Researcher: The target is ferritin from the PVC group, and the binder is a 71-residue minibinder.

Target sequence: MISKKMAKEINAQINREFFSAFLYLAMANDALDKGYNGTYRWMTLQFQEEQEHALKFSKYLQDQGVKVELAAMEAPKTSWKGILEMYEDALAHEKKVTAWIYGLNSLAIAEKDYATQSMLKWFIDEQVEEEASVSEAISAISMAGNSSGALYMVDHRLGKRED

Starting binder: DDDEGWELFQLFLKAKRAPDDDDIADEYASLLRSAIDRLRRRGDGSSEEKNRLKHYENALDENEAERRARQ

Predicted starting complex, target first:
Amino acid sequence: MISKKMAKEINAQINREFFSAFLYLAMANDALDKGYNGTYRWMTLQFQEEQEHALKFSKYLQDQGVKVELAAMEAPKTSWKGILEMYEDALAHEKKVTAWIYGLNSLAIAEKDYATQSMLKWFIDEQVEEEASVSEAISAISMAGNSSGALYMVDHRLGKRED
Amino acid sequence: DDDEGWELFQLFLKAKRAPDDDDIADEYASLLRSAIDRLRRRGDGSSEEKNRLKHYENALDENEAERRARQ
Repeated sequence: MISKKMAKEINAQINREFFSAFLYLAMANDALDKGYNGTYRWMTLQFQEEQEHALKFSKYLQDQGVKVELAAMEAPKTSWKGILEMYEDALAHEKKVTAWIYGLNSLAIAEKDYATQSMLKWFIDEQVEEEASVSEAISAISMAGNSSGALYMVDHRLGKRED
Repeated sequence: DDDEGWELFQLFLKAKRAPDDDDIADEYASLLRSAIDRLRRRGDGSSEEKNRLKHYENALDENEAERRARQ
């Protein structure tokens, strides 16, 4: 049986995953407004994936007999200088999410909550890949330097993301 | 072709790594002009294609400005 403390912490994580989704949607909208159609597509796919993460946590709580209760969320940032800042902010955000998921895992270990440890493995592996993919985007964008033409060439490639 | 932007980016990097090599700059300019000509002939009017045309034209202008600065 999941502890009340673990259930509360997973419920807070559901809120954070939905906030992540809305942050990526805000980035997608700003990218489209600025003419970065590749990043618009990239961030739209990430928005969809973060919703799936929130629902995956939600299903786990429901399987444990716990009602999910969503709380208030802050509005995401609405404008960036360009796509480099978007991906840099995304990486910083993903590192916070990783730290929160590691905190959940530490609590599960301390409580000998084997079911929660097993469930969290998927999210731990996912965060490794999330940070890597954003870091690769930052590297490619950085190589364009100050060339707006080269930046749009990289942006087009980013839009060919497959998920 | 969806790989055209990536081929152009690779030539951009090659030109950046060898800024005094006019043959590389010519190859990059040639591929840019070909892409620009195709975009102008398609003429579908979409905002995405207009934006791509604008930025490819800017890239060609940047390449010429770099060559002029080395005279």

Modeller: All structures and effects on binding here are computed by a predictive model, not measured.

Researcher: The first step swaps in K16R and H55R on the binder. What happens?

Modeller: The pair is far less likely to bind, by the model. In the starting design, K16 on helix 1 hydrogen-bonds to the backbone of target M143, and H55 on helix 3 rests against target Y152. With both arginines the binder has no reliable placement, so neither swap can be singled out, and both are dropped.

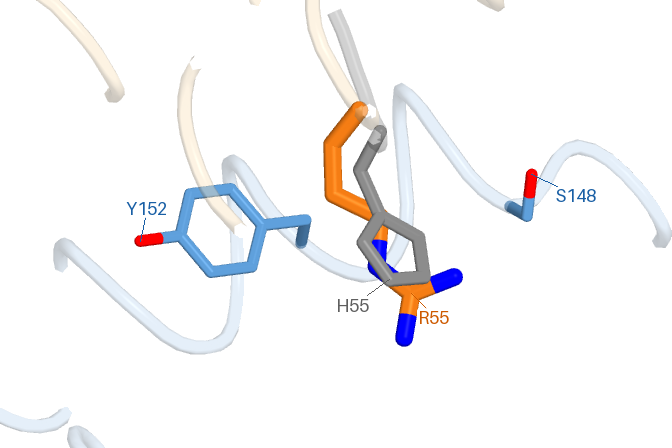
H55R beside target S148 and Y152, with the old side chain in gray, the new one in orange and target residues in blue. Throughout, dashed lines are the polar contacts of just the one model drawn; the description keeps to bonds found in a majority of the models.

Researcher: What about G5A?

Modeller: It is predicted to bind more tightly. G5, on helix 1, only grazes target M153 and H156, while alanine's methyl group settles against both. It probably fills a small gap, and alanine also favors a helix more than glycine does. This becomes the best design so far.

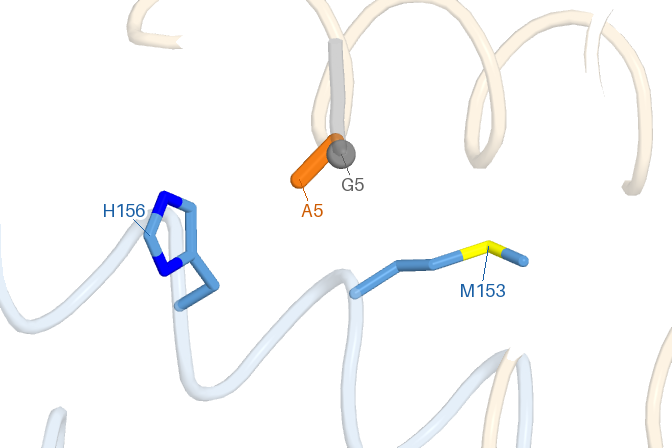
G5A with target M153 and H156.

Researcher: How do L8M and L13F do together?

Modeller: They score below the best design so far and are left out. Both helix 1 positions keep their partners, target M153 for residue 8 and target M143 for residue 13, but binder K16 loses its hydrogen bond to the M143 backbone. The new shapes may seat the helix less well, though either swap could be responsible.

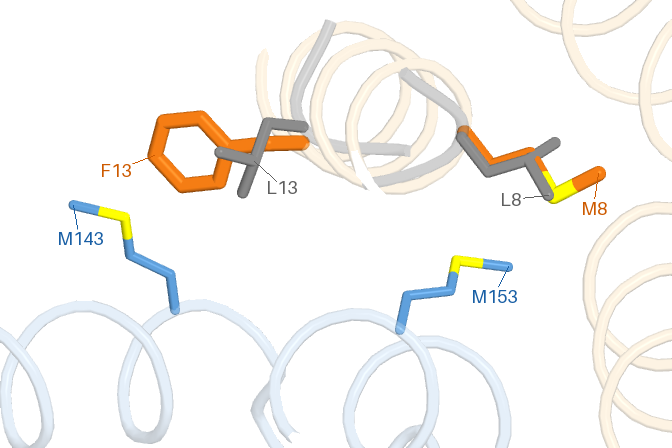
L8M and L13F with target M143 and M153.

Researcher: Next, H55G with N58L?

Modeller: The model predicts much tighter binding, and both are kept. H55 lies against target S148, G149 and Y152, whereas glycine only brushes the last two. One turn along helix 3, N58 hardly reaches target S148, but leucine leans on the Y152 ring. Elsewhere, binder S47 and E48 gain hydrogen bonds to target N37 and H156 respectively, and binder N51 now sits against target G35. Removing bulk may let the helix settle while leucine supplies a nonpolar contact, but the credit belongs to the pair.

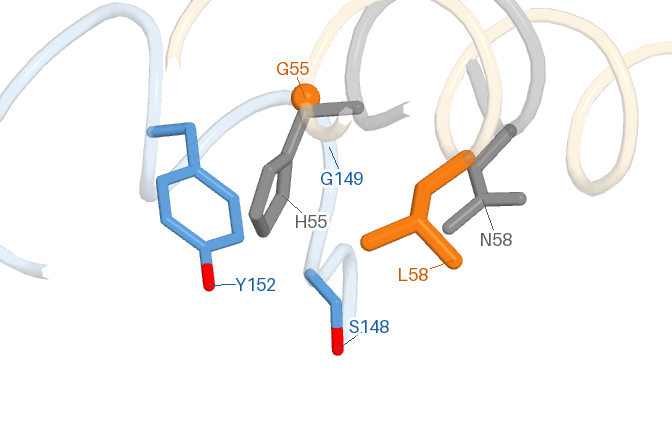
H55G and N58L with target S148, G149 and Y152.

Researcher: And R17A with E48A?

Modeller: The score is about level, so neither is adopted. Binder residue 17 has no lasting contact with the target in either form. On helix 3, A48 still touches target N37 but cannot make the glutamate's hydrogen bond to target H156. Binder R52 picks up a bond to that histidine, which may compensate.

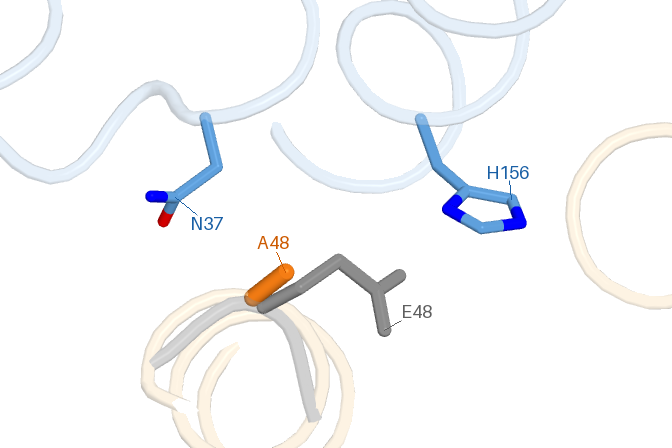
E48A with target N37 and H156.

Researcher: What does E62N do?

Modeller: It makes the design far less likely to bind, by the model. E62, on helix 3, lies against target S147 and hydrogen-bonds to it and to the backbone of S148 and G149. That is the start of a target helix, where exposed backbone NH groups suit a carboxylate. The shorter, neutral asparagine holds none of these contacts. Binder D2 and N51 also lose hydrogen bonds, and L58 comes off target Y152, suggesting that the glutamate anchors the wider interface. E62 stays.

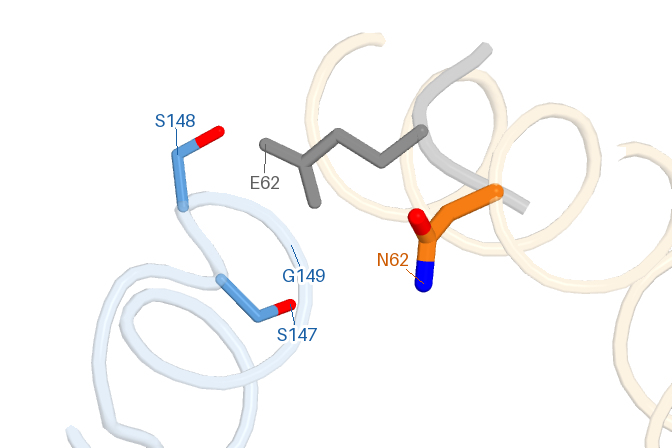
E62N with target S147, S148 and G149.

Researcher: What comes of F12I and K16W?

Modeller: They score far below the best design so far, and the model cannot position the binder with any certainty. F12 covers target A144, S147 and A150, and K16 bonds to the backbone of target M143. Isoleucine may cover those small residues poorly, and tryptophan lacks lysine's flexible reach, but their effects can't be separated. Both are discarded.

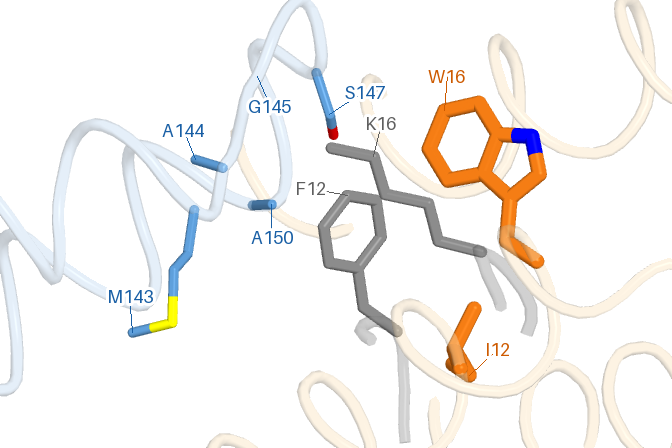
F12I and K16W, laid onto the earlier design's pose, with target M143, A144, G145, S147 and A150.

Researcher: How about D2G with S47P?

Modeller: Predicted binding is essentially unchanged. In the binder's opening loop, the backbone of D2 hydrogen-bonds to target K160, and glycine lets that go. On helix 3, proline replaces serine's bond to target N37 with one from its backbone. Binder E48 and N51 also ease away from target N37 and G35. These contacts appear to tolerate some rearrangement, and the swaps aren't carried forward.

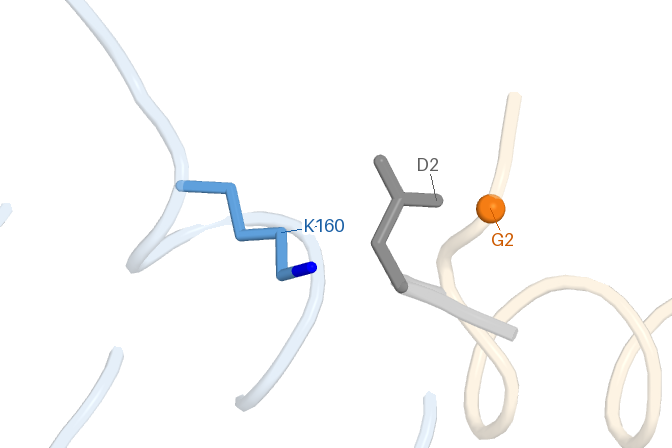
D2G with target K160.

Researcher: What if the swaps are F9I and G55T?

Modeller: Binding is predicted to be much weaker, with no dependable arrangement of the complex. F9 sits in a nonpolar patch made of target M143, A144, A150, M153 and V154, which the smaller isoleucine might underfill. Threonine adds a branched side chain where G55 passes close to target G149 and Y152. Either could be the trouble, and neither is kept.

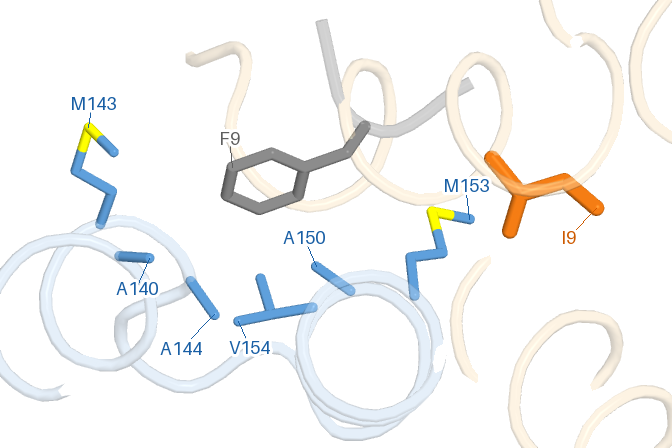
F9I, laid onto the earlier design's pose, with target A140, M143, A144, A150, M153 and V154.

Researcher: And Y28I alone?

Modeller: That scores far below the best design so far. Y28 reaches from helix 2 to target M153, and isoleucine makes no stable contact with the target. Binder A5 and L8 lose M153 too, and D2 loses its bond to target K160. New contacts from helix 3, including a hydrogen bond from K54 to target Y152, don't make up for it. The aromatic ring seems to support a whole cluster around the methionine, so it stays.

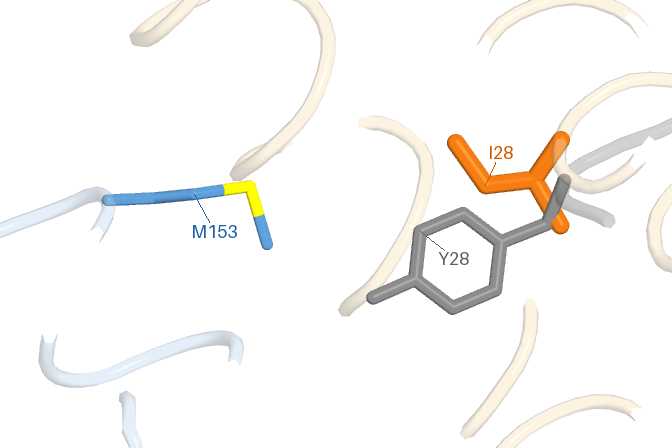
Y28I with target M153.

Researcher: What is the effect of N51S?

Modeller: By the model, it is about as likely to bind as before. N51, on helix 3, touches target G35 and Y152 and hydrogen-bonds to target N37 and the G35 backbone. Serine keeps just the backbone bond, while binder S47, E48 and L58 adjust their contacts. A small polar residue appears to be enough here, but with no gain, N51 remains.

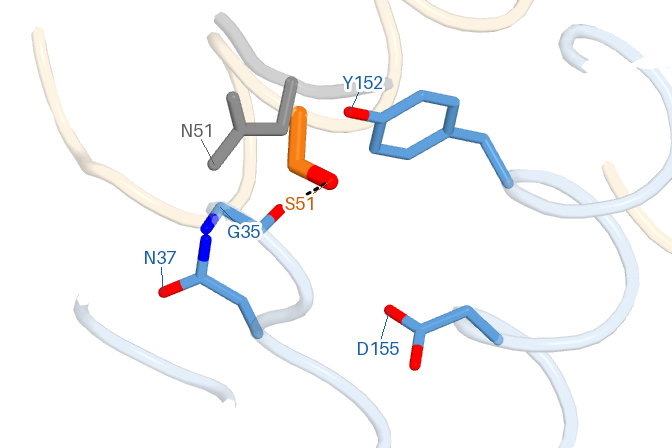
N51S with target G35, N37, Y152 and D155.

Researcher: Then N51H together with E62L?

Modeller: This version is far less likely to bind, by the model, which finds no convincing way to seat it. Leucine cannot make the hydrogen bonds of E62 to target S147, S148 and G149, and the result agrees with the cost of E62N. Histidine may also crowd the target's G35 loop, but this step can't establish that. Both are dropped.

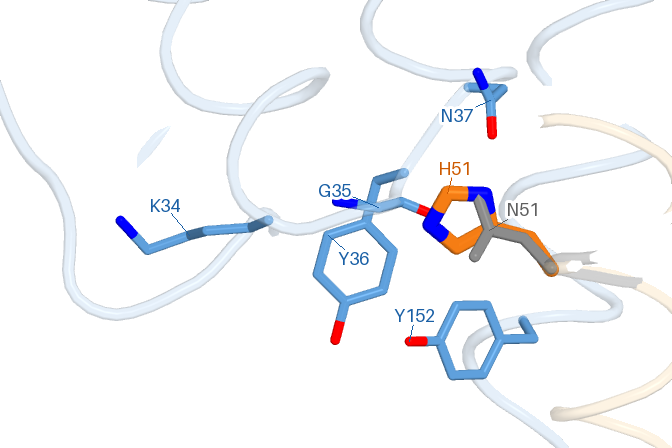
N51H, laid onto the earlier design's pose, with target K34, G35, Y36, N37 and Y152.

Researcher: What about E48A with R52I?

Modeller: The pair scores above the best design so far and replaces it. On helix 3, R52 lies against target H156 alone, while isoleucine meets both H156 and M153. A48 gives up the hydrogen bond to H156 and only skims target N37, and binder S47 loses its bond to N37. Since E48A changes little when paired with R17A, the added nonpolar contact at M153 is a plausible explanation, though R52I isn't tested alone.

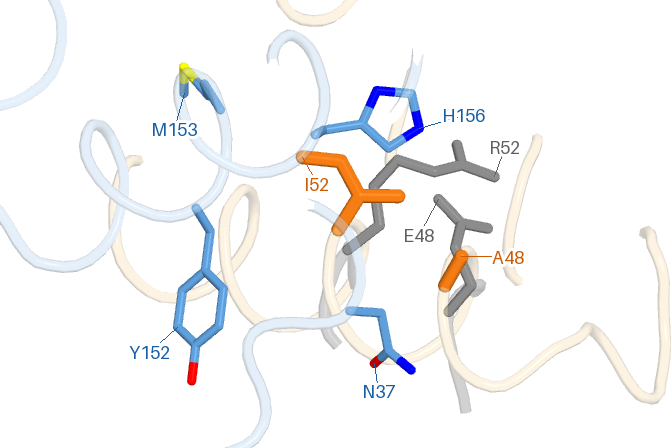
R52I and E48A with target N37, Y152, M153 and H156.

Researcher: How do F9Y and L58N fare?

Modeller: They are predicted to bind more weakly and aren't retained. Y9 keeps most of phenylalanine's contacts and hydrogen-bonds to the backbone of target A140 and A144, but loses target M143. N58 trades leucine's contact with target Y152 for a hydrogen bond to target S148. Polar groups must shed water to form such bonds, so the new bonds may not repay the lost nonpolar contact. How the cost divides between the swaps is unclear.

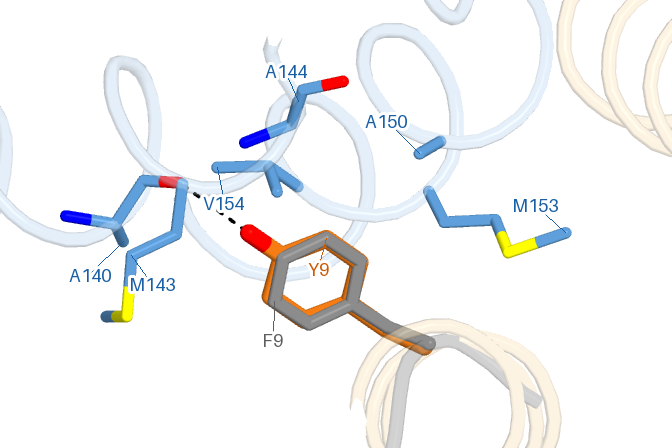
F9Y with target A140, M143, A144, A150, M153 and V154.

Researcher: And S34T with N51S?

Modeller: There is little difference in score, so the design stays as it is. Binder residue 34, on helix 2, doesn't engage the target as serine or threonine. S51 again keeps only the bond to the backbone of target G35, and the backbone of binder S47 gains one to target N37.

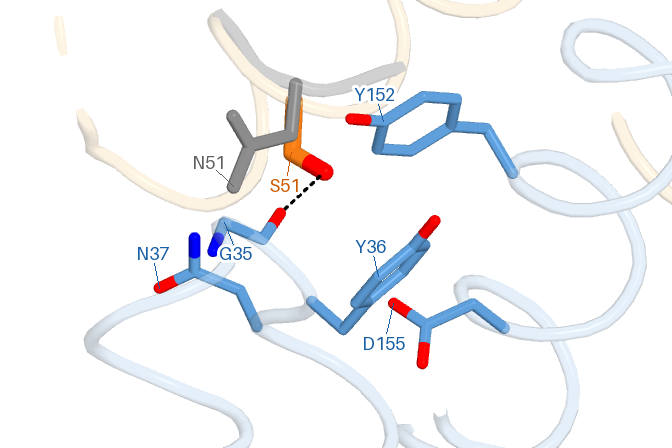
N51S with target G35, Y36, N37, Y152 and D155.

Researcher: What happens with S47P and K54P?

Modeller: The design becomes less likely to bind, by the model, and both are set aside. Binder residue 47 hardly meets target N37 either way. K54 rests on target Y152, a contact that proline loses, and binder N51 comes off that ring as well. Proline in the middle of helix 3 probably distorts it. S47P is tolerated alongside D2G, which points toward K54P without proving it.

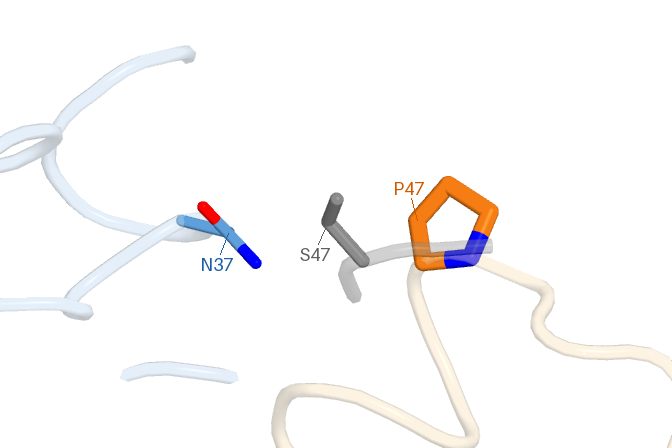
S47P with target N37.

Researcher: What about K54H?

Modeller: It scores roughly even with the best design so far. Histidine lies against target Y152 just as lysine does, suggesting that either a ring or a long carbon chain can serve there. K54 stays.

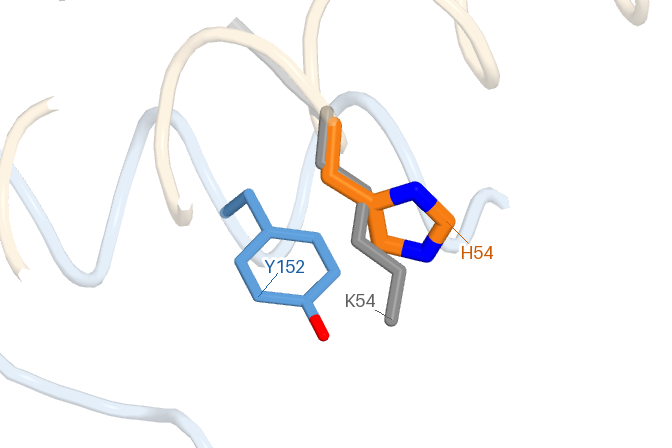
K54H with target Y152.

Researcher: And N51S by itself, now that A48 and I52 are in?

Modeller: Predicted binding holds about steady, and the swap isn't taken. Serine keeps the bond to the backbone of target G35 and gives up asparagine's other contacts, including those with target N37 and Y152. No new contact appears to offset them, so they seem to add little.

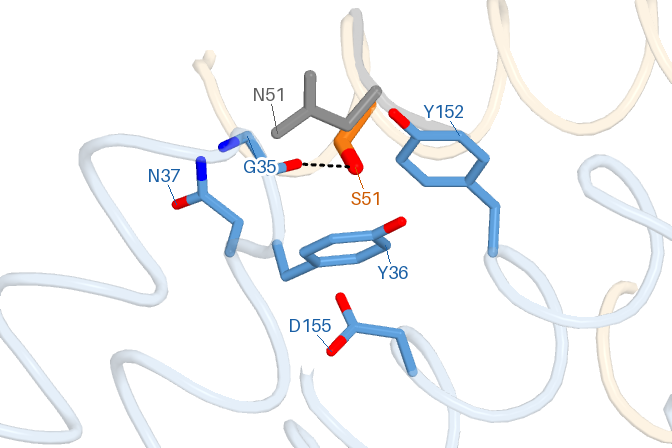
N51S with target G35, Y36, N37, Y152 and D155.

Researcher: How does D2F with A5S turn out?

Modeller: It is about equally likely to bind, by the model, so neither is kept. D2 only grazes target K160, and phenylalanine finds no lasting partner. S5 preserves alanine's contacts with target M153 and H156 and adds a hydrogen bond to H156, with no evident gain for the pair.

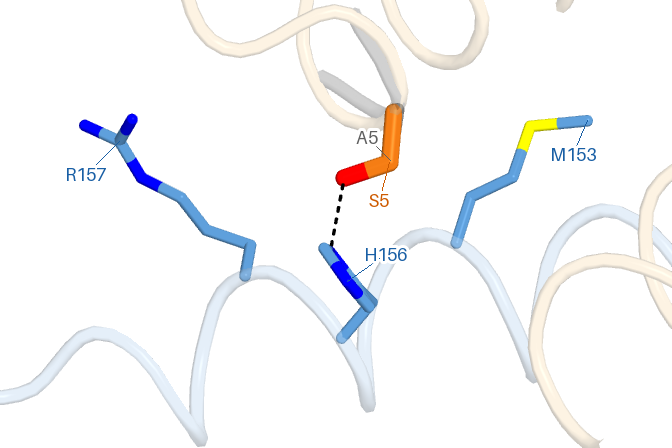
A5S with target M153, H156 and R157.

Researcher: Which design is best overall?

Modeller: The one carrying G5A, E48A, R52I, H55G and N58L. It scores far above the start, and the model is confident of its interface.

Final binder: DDDEAWELFQLFLKAKRAPDDDDIADEYASLLRSAIDRLRRRGDGSSAEKNILKGYELALDENEAERRARQ

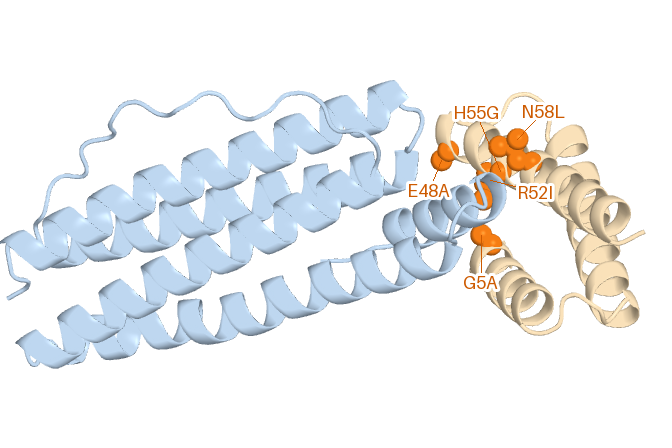
The whole final complex, with the target in pale blue, the binder in pale orange and the side chains that differ from the start as orange spheres.

Researcher: So what does this target want from a binder?

Modeller: The predictions favor nonpolar cover over the target's M143 to V154 stretch, especially M153. Binder A5, L8, F9, Y28, I52 and Y56 all meet that methionine, while F12 and L13 extend the cover toward target A144 and M143. They favor an aromatic ring at binder position 28, alanine or serine at 5 and isoleucine at 52. Phenylalanine remains the best-supported choice at 9 and 12, though its replacements come only in paired swaps.

Near target G149 and Y152, the model prefers glycine at binder position 55 combined with leucine at 58, and accepts lysine or histidine at 54. The polar residue with the clearest support is binder E62, which caps the target helix beside S147. Binder position 51 takes asparagine or serine, either able to bond to the backbone of target G35, and positions 2 and 47 look forgiving.

The predictions argue against giving up the glutamate at 62 or the ring at 28, and more tentatively against bulk at 55 or proline in the middle of helix 3. They also give no reason to trade well-fitted nonpolar contact for extra hydrogen bonds.